# Nanobody mutations against a class IV adenylate cyclase

The target is the class IV adenylate cyclase of Candidatus Methanosuratincola, possibly just one domain of it.

Target sequence: MGCEVEMKAPVEDADIIEGRIREMGGEFLGEKVQEDFYLSHPCRDLRGADEALRLRREGERWMVTFKGARKKGNLKIREELEFAVGDGAVALEVFGRLGFAVGAKVFKIRREYSIIGATIAVDRVEKLGGFVEIEAPKEGDEEERSALVEKVAALIGVEKGLFTTSSYVELLESRSSLSMDSI

Starting nanobody, numbered sequentially along the chain: QVQLQESGGGLVQAGGSLRLSCAASERIDSFLSMGWFRQGPGKEREFAAAIFLVLDSTYYADSVKGRFTISRDNDKNTVYLQMNSLKPDDTAVYYCAAGRKEPKSIRYKESDFDYWGQGTQVTVSS

Backbone model:
């Protein structure tokens, strides 16, 4: 039961950001295709409590993640509870029988890097474009972990003014609302 | 061959300050990390402080956090350890270390370092 400390920011050119990560000595960990299903429930207002329940598919792996309310600030700091499931379709059916529904889907290609225990994810998100996420290592106090995230961001050229705590779901919903309004 | 030479050790009263220096025989920006370890009487050598040079980020053992500050001067090929509010428990031989391999964690271990100095004695009296 740990506390996630991370930042997210949009990037104009994901390839340039990846080049900078390699220049600073970041080690490439691999590429993943992620399909995320965010669950909702009419009797448990997860969004209103600033919580999330996600079922993620990465190839043949399926993971269920609960995210607790965000701590206010420039960085995403929130509780995370996560476990694997053997059969994602059955997991979705179980959640469905309990009253959950799929509220939003996010599809992205993630390329991951590491440096001194921090993880840098360069995401190419369908319908949103490029983003970077930097997650602090689990070791250290919140101050050390936050400082490391900010230093990595600065070195790869991501200013603190670009940091967002919005989820991809929130960003997709904002974009869809604006599109529908302009028609 | 990389050589590291510590200096600045000595005897100081509790509550006092000392500044240790570690001069490297080559440019310190050729390393990924530099740091300080210490070995008290009858104890194993333990981590005290380190700097990850690419990020200019600093890390400290809990026992010295807030009292010790690691810094560097690239022009002098030197790393410093400013030690304030010294306690008798800080009595130890202090070793400078440098490494060219990427550490796996911000909690540095001896295995993260390739080169070591001879050590300098710091003694804190009550």
């Amino acid at each position: 039961m740990g506390c996630e400390v991370e930042m997210k920011a949009p990037v104009e050119d994901a390839d340039i950001i990846e080049g900078r990560i390699r220049e600073m000595g970041g080690e490439f960990l691999g590429e993943k295709v992620q399909e995320d299903f965010y669950l909702s429930h009419p009797c448990r207002d997860l969004r209103g409590a600033d919580e999330a329940l996600r079922l993620r598919r990465e190839g043949e792996r399926w993971m269920v993640t609960f995210k607790g309310a965000r701590k206010k600030g420039n960085l995403k700091i929130r509780e995370e509870l996560e476990f694997a499931v053997g059969d994602g379709a059955v997991a979705l059916e179980v959640f469905g029988r309990l009253g959950f529904a799929v509220g939003a889907k996010v599809f992205k290609i993630r390329r991951e890097y590491s440096i001194i225990g921090a993880t840098i994810a360069v995401d190419r998100v369908e319908k949103l474009g490029g983003f970077v996420e930097i997650e602090a290592p689990k070791e250290g106090d919140e101050e050390e972990r936050s400082a490391l995230v900010e230093k990595v961001a600065a070195l790869i050229g991501v200013e603190k003014g670009l940091f967002t705590t919005s989820s991809y779901v929130e960003l997709l919903e904002s974009r869809s609302s604006l599109s529908m309004d302009s028609i | 061959q990389v050589q590291l030479q510590e200096s600045g050790g000595g005897l100081v009263q509790a509550g006092g300050s000392l500044r240790l220096s570690c001069a490297a025989s080559e440019r310190i920006d050729s390393f990924l990390s530099m740091g300080w370890f210490r070995q008290g009487p009858g104890k194993e050598r333990e981590f005290a402080a380190a700097i990850f040079l690419v990020l200019d980020s600093t890390y400290y053992a809990d026992s010295v956090k807030g009292r010790f500050t690691i810094s560097r001067d690239n022009d002098k090929n030197t790393v410093y350890l400013q030690m304030n509010s010294l306690k008798p428990d800080d009595t130890a031989v202090y070793y400078c270390a440098a490494g060219r391999k990427e550490p796996k964690s911000i909690r540095y271990k001896e295995s993260d370092f390739d080169y070591w100095g001879q050590g300098t004695q710091v003694t804190v009296s009550s």

All structures and binding changes here are computational predictions, not observations.

## CDR2 and its neighboring loops

Does the Y59W, I106V variant bind less or more avidly than the starting design? Far less avidly, by prediction, and it has no reliable pose. In the starting nanobody, Tyr59 in CDR2 and Ile106 in CDR3 both rest on the target's Ile116, and Ile106 also meets its Glu139. Enlarging one side chain while trimming the other may spoil that shared fit.

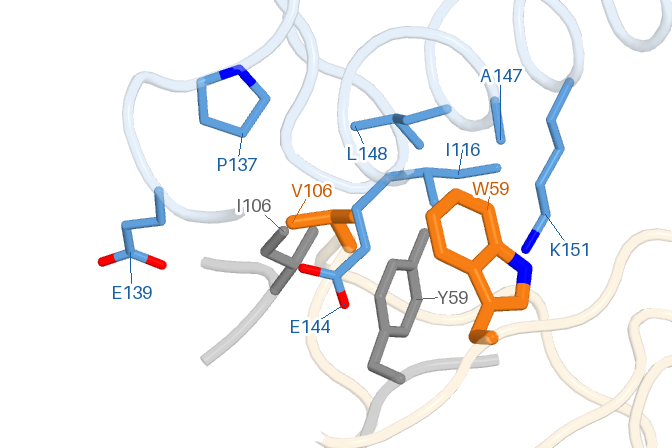
Y59W and I106V near target Ile116, Glu139 and Glu144, with old side chains gray, new ones orange and target residues blue. The close-ups each come from a single predicted structure, whose polar contacts are dashed; the discussion ignores those that don't recur across predictions.

Would you keep the D29S, F52Y variant or drop it? Drop it; predicted binding suffers badly, and its placement becomes uncertain. The binder's Asp29 in CDR1 has no steady contact, whereas its Phe52 in CDR2 lies against target Ile115 and Ile116. A hydroxyl may be unwelcome on that greasy surface, though the mutations are not tested separately.

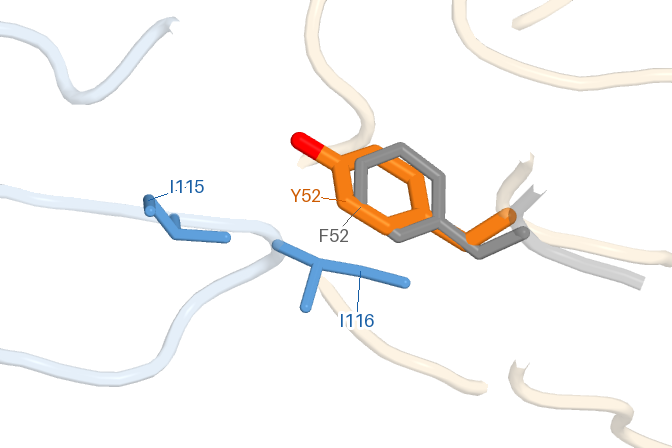
F52Y beside target Ile115 and Ile116.

Is predicted binding preserved, improved, or reduced following V54L and I106L? Sharply reduced, with no dependable model of the complex. The binder's Val54 in CDR2 touches target Met24, and its Ile106 touches Ile116 and Glu139. Both replacements stay hydrophobic, so altered size or branching is the likelier problem.

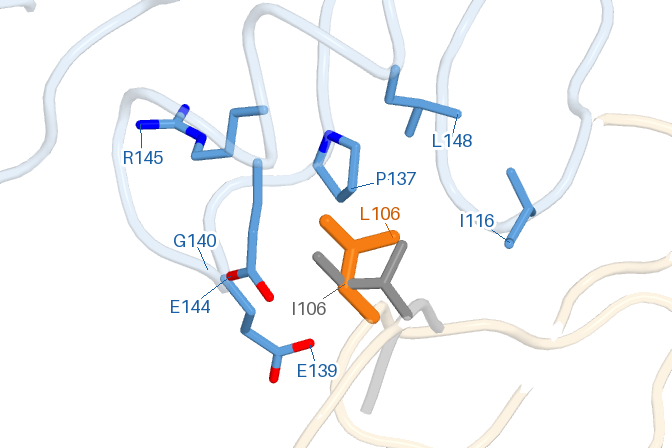
I106L near target Ile116, Glu139 and Glu144.

S57N with I106W: keep or toss, binding-wise? Toss; modelled binding worsens greatly, and no convincing pose emerges. The binder's Ser57 in CDR2 sits against target Lys151. Tryptophan may be too bulky for Ile106's place between target Ile116 and Glu139, but the asparagine could also contribute.

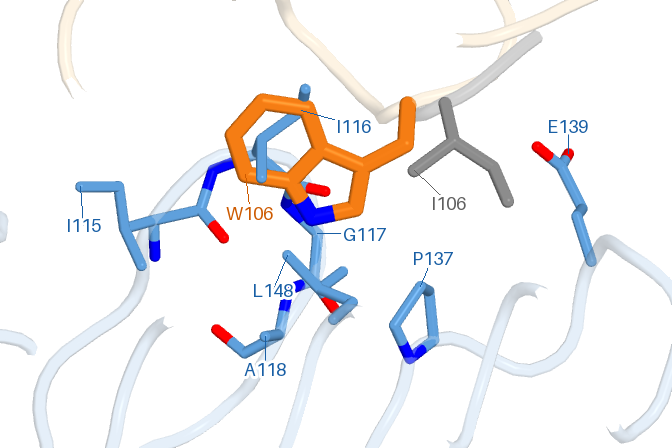
I106W near target Ile116 and Glu139, with the variant laid onto the earlier design's pose.

Does the V54S, E102Q variant bind less or more avidly than the running best? More avidly, the model predicts, so both mutations carry forward. The binder's Ser54 keeps valine's contact with target Met24 and adds a hydrogen bond to its backbone. In CDR3, Gln102 retains glutamate's packing on target Ile115 and bond to the Ile116 backbone, and now also bonds to the Gly25 backbone.

Elsewhere, the binder's Leu55, Ser105 and Ile106 gain packing on target Ile115, Glu139 and Glu144, respectively. Hydroxyls and amides can donate hydrogen bonds to backbone carbonyls, which may explain the gain, though neither mutation can claim it alone.

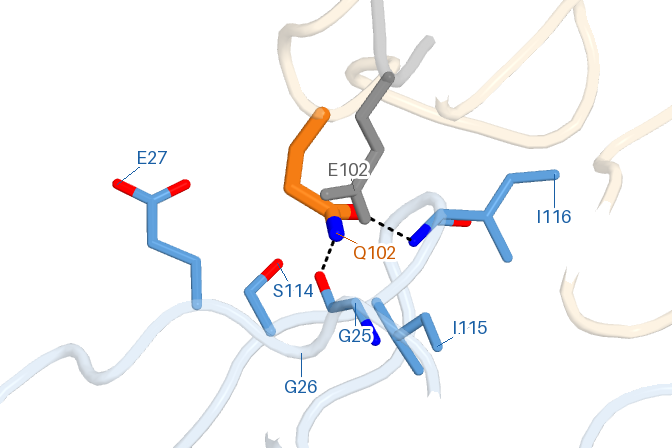
E102Q beside target Gly25, Ile115 and Ile116.

## CDR3 and the target's loops

Would you keep the S105V variant or drop it? Drop it; computed binding falls steeply, and the pose is no longer trustworthy. The binder's Ser105 in CDR3 touches and hydrogen-bonds to target Glu139. Valine's side chain cannot make that bond, which suggests that this position needs a polar group.

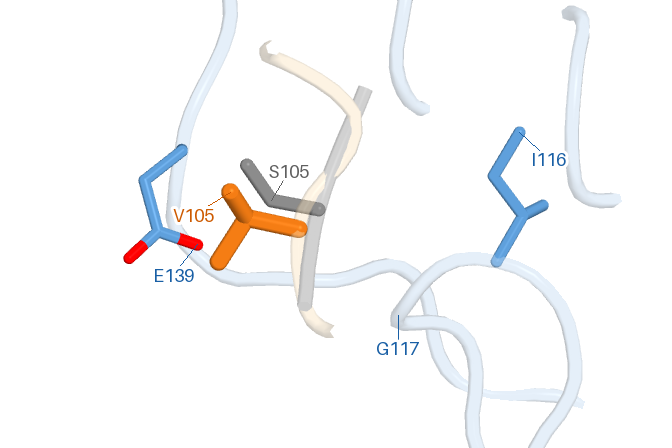
S105V near target Ile116, Gly117 and Glu139.

Is predicted binding preserved, improved, or reduced following P103D and R107Y? Greatly reduced, with the binder's position left in doubt. In CDR3, Pro103 leans on target Ile116, while Arg107 lies along Glu139 and forms a salt bridge with Glu144. Together the mutations add a negative charge and remove a positive one, probably a poor match for this acidic region.

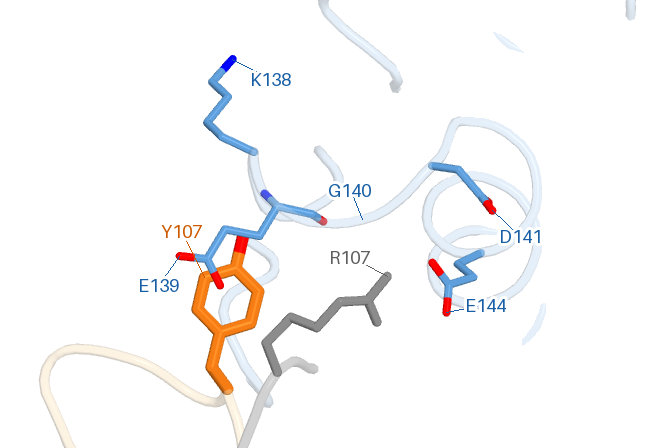
R107Y near target Glu139, Asp141 and Glu144, with the variant laid onto the earlier design's pose.

P103G: keep or toss, binding-wise? Toss; predicted binding worsens. Where the binder's proline presses on target Ile116, glycine only grazes Ile116 and Gly117. The binder's Gln102 gains a bond to the target's Ser114 backbone, but Tyr108 loses contact with Ile116 and Ser105 stops packing on Glu139. Proline probably supplies both a nonpolar surface and the stiffness that positions its CDR3 neighbors.

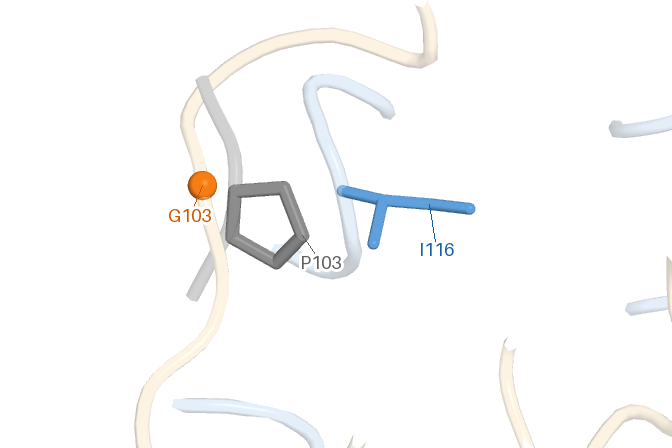
P103G beside target Ile116.

Does the F52Y, P103K variant bind less or more avidly than the running best? Much less avidly in the prediction, which finds no secure pose. The binder's Phe52 and Pro103 both contact target Ile116, and the mutations bring a hydroxyl and a charge toward it. Both variants containing F52Y fare badly, but each carries another mutation, so the tyrosine remains only a suspect.

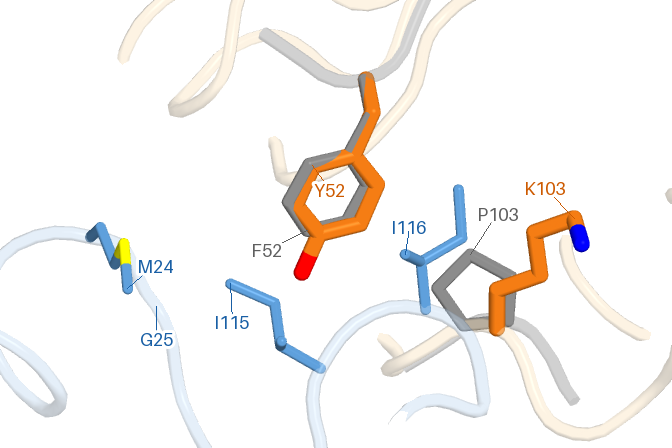
F52Y and P103K near target Ile115 and Ile116, with the variant laid onto the earlier design's pose.

Would you keep the L32A, Y108I variant or drop it? Drop it; expected binding suffers severely, and the docking is unreliable. The binder's Leu32 in CDR1 just brushes target Gly25, and its Tyr108 in CDR3 rests on Ile116. Isoleucine may be unable to replace the ring's broad face, though shortening Leu32 could matter too.

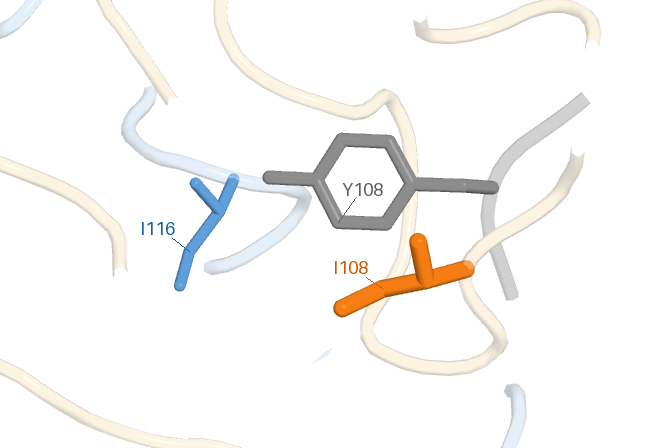
Y108I beside target Ile116.

Is modelled binding preserved, improved, or reduced following Y59D and S105H? Heavily reduced, and no credible pose remains. Aspartate replaces the binder's aromatic contact with target Ile116 by a charge, while histidine puts a ring where a small serine bonds to Glu139. Either could disrupt the fit.

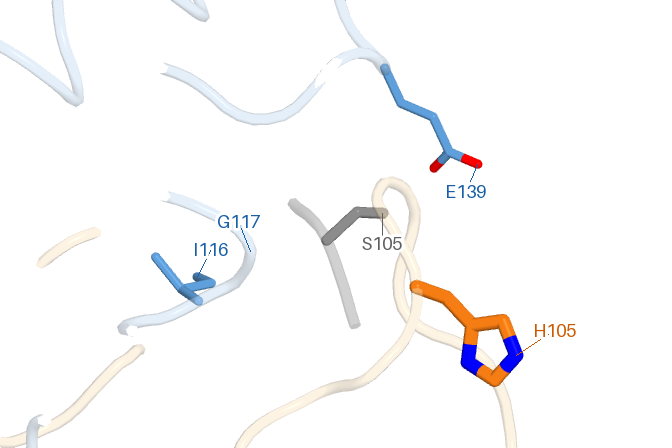
S105H near target Ile116, Gly117 and Glu139, with the variant laid onto the earlier design's pose.

## The helix face and the backbone contacts

S57L: keep or toss, binding-wise? Keep; predicted binding improves, and this variant becomes the running best. Before the mutation, the binder's Ser57 no longer has any steady target contact. Leucine reaches Leu148 and Lys151 on a target helix, and the binder's Ile106 also picks up target Gly140. The longer side chain probably covers nonpolar surface that serine leaves open, including lysine's hydrocarbon stem.

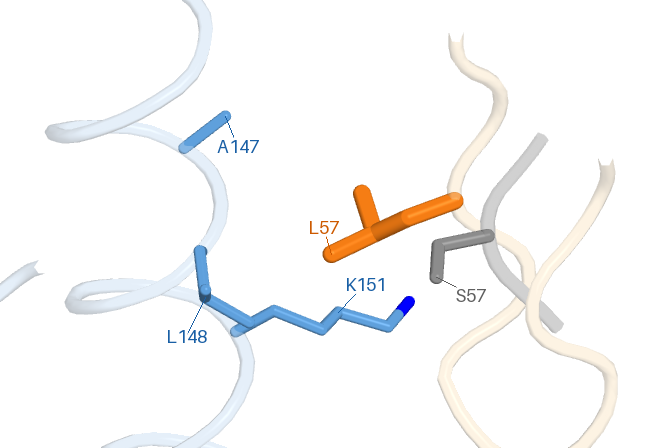
S57L beside target Ala147, Leu148 and Lys151.

Does the Q102N, I106T variant bind less or more avidly than the running best? About equally, by prediction, and it is not carried forward. Like glutamine, the binder's Asn102 touches target Ile115 and bonds to the backbone of Gly25, Ser114 and Ile116. Thr106 keeps target Ile116 but gives up Glu139, Gly140 and Glu144. Those contacts may be dispensable, or the two mutations may offset each other.

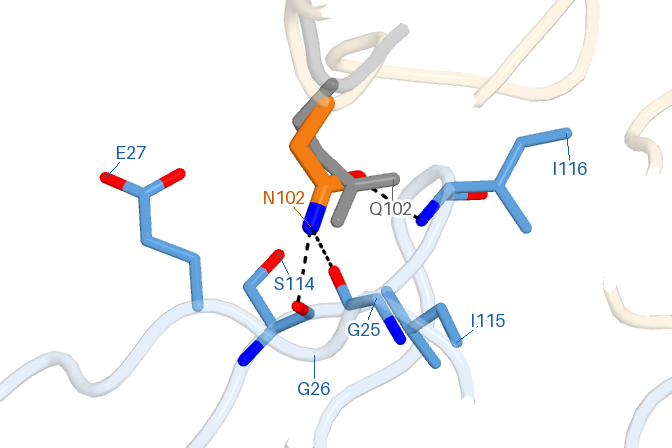
Q102N beside target Gly25, Ser114, Ile115 and Ile116.

Would you keep the S105D variant or drop it? Either way; computed binding hardly shifts, so serine stays. The binder's Asp105 trades serine's hydrogen bond with target Glu139 for bonds to the backbone of Lys138 and Glu139. It also packs against Glu139, bringing like charges close together. The new bonds and the repulsion may roughly cancel.

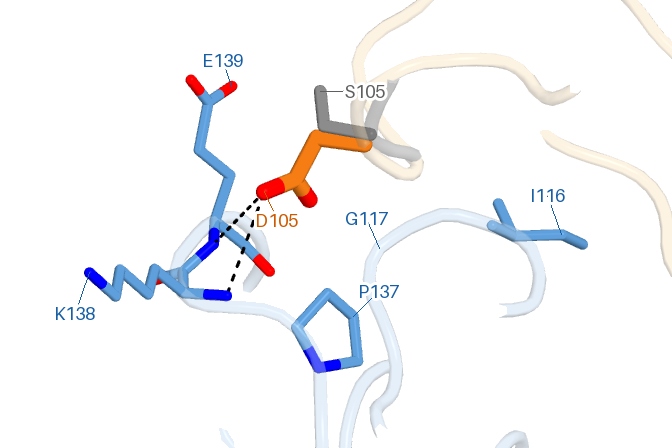
S105D near target Lys138 and Glu139.

Is predicted binding preserved, improved, or reduced following T58S and Q102N? Improved, and both mutations join the running best. Neither threonine nor serine at binder position 58 in CDR2 steadily touches the target. Asn102 holds on to target Ile115 and the Ser114 and Ile116 backbone but loses the Gly25 bond, while the binder's Ile106 loses Gly140. These contacts do not explain the gain, and neither mutation is tested alone.

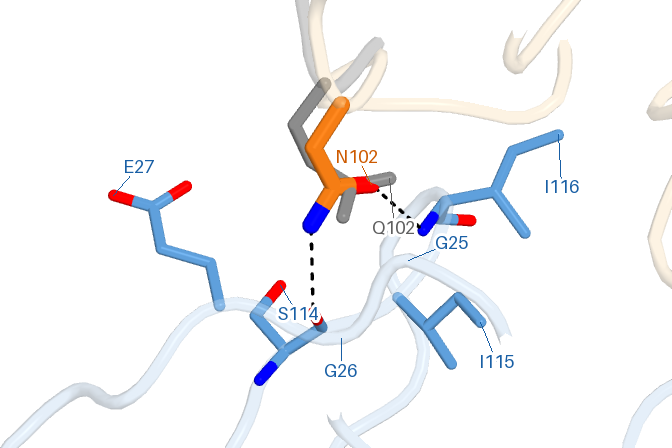
Q102N near target Ser114, Ile115 and Ile116.

## CDR2 along the target's helices

S54H with Y59I: keep or toss, binding-wise? Toss; modelled binding worsens. The binder's His54 preserves serine's packing and backbone bond with target Met24, but Ile59 loses tyrosine's contact with Ile116. Although the binder's Asp56 gains a backbone hydrogen bond to target Lys151, its Leu55, Leu57 and Ile106 part from Ile115, Leu148 and Glu144, respectively. The lost ring is a plausible cause, though the larger histidine could also shift the loop.

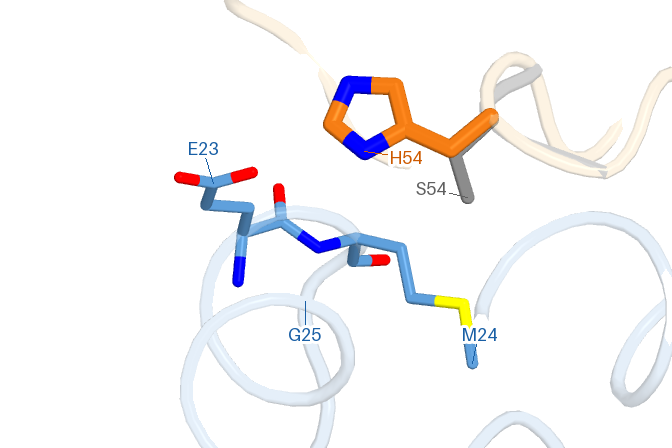
S54H beside target Glu23, Met24 and Gly25.

Does the L55R, Y59F variant bind less or more avidly than the running best? Far less avidly, the model predicts, with no well-defined pose. The binder's Leu55 nestles among target Ile115, Lys151 and Val152, so arginine would bring a positive charge into a largely nonpolar site beside a lysine. That looks more disruptive than removing the hydroxyl from the binder's Tyr59, whose ring meets target Ile116, but the effects cannot be separated.

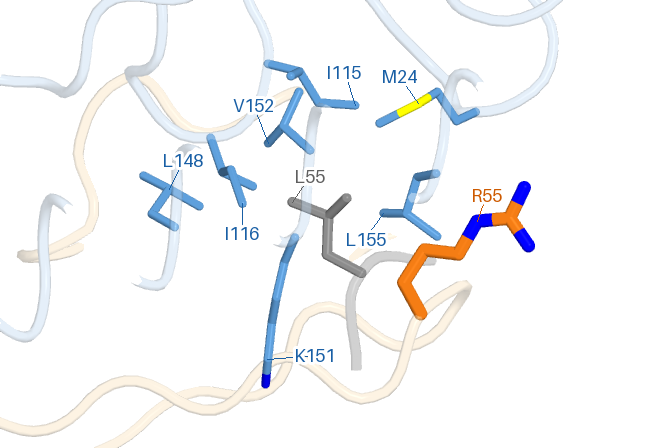
L55R among target Ile115, Lys151, Val152 and Leu155.

Would you keep the L57P, R107D variant or drop it? Drop it; predicted binding deteriorates sharply, and the pose is unresolved. Proline removes the binder leucine that reaches target Leu148 and Lys151, and may distort CDR2. Aspartate reverses the charge that pairs with target Glu144, probably turning attraction into repulsion.

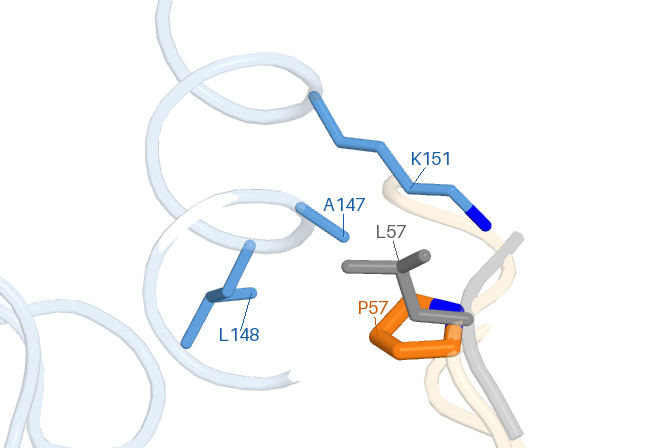
L57P beside target Ala147, Leu148 and Lys151.

## What this target wants

The best design overall carries V54S, S57L, T58S and E102N. It has a confidently modelled interface and is predicted to bind far better than the starting nanobody.

Final sequence: QVQLQESGGGLVQAGGSLRLSCAASERIDSFLSMGWFRQGPGKEREFAAAIFLSLDLSYYADSVKGRFTISRDNDKNTVYLQMNSLKPDDTAVYYCAAGRKNPKSIRYKESDFDYWGQGTQVTVSS

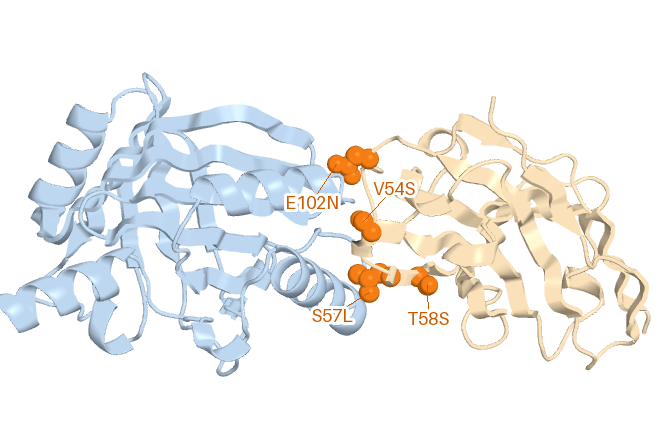
The whole final complex, with the target pale blue, the binder pale orange and side chains that differ from the start as orange spheres.

The predictions favor a close nonpolar fit around the target's Ile116, supplied by the binder's Phe52, Tyr59, Pro103, Ile106 and Tyr108. They also favor leucines at binder positions 55 and 57, against the helix bearing target Leu148, Lys151 and Val152. Isolated mutations support Pro103 and Leu57, while the evidence for the rest comes from pairs.

Around that core, the predictions favor modest polar side chains on the binder: serine at 54 for the target's Met24 backbone, a neutral amide at 102 for its Ser114 and Ile116 backbone, and a small hydrogen-bonding group at 105 for Glu139. The binder's Arg107 and framework Lys65 supply positive charges opposite target Glu144.

The predictions argue against valine at binder position 105 and glycine at 103. More tentatively, they discourage replacing the binder's aromatic rings around target Ile116, adding bulk at 106, putting charges into the nonpolar contacts, and removing the positive charge at 107.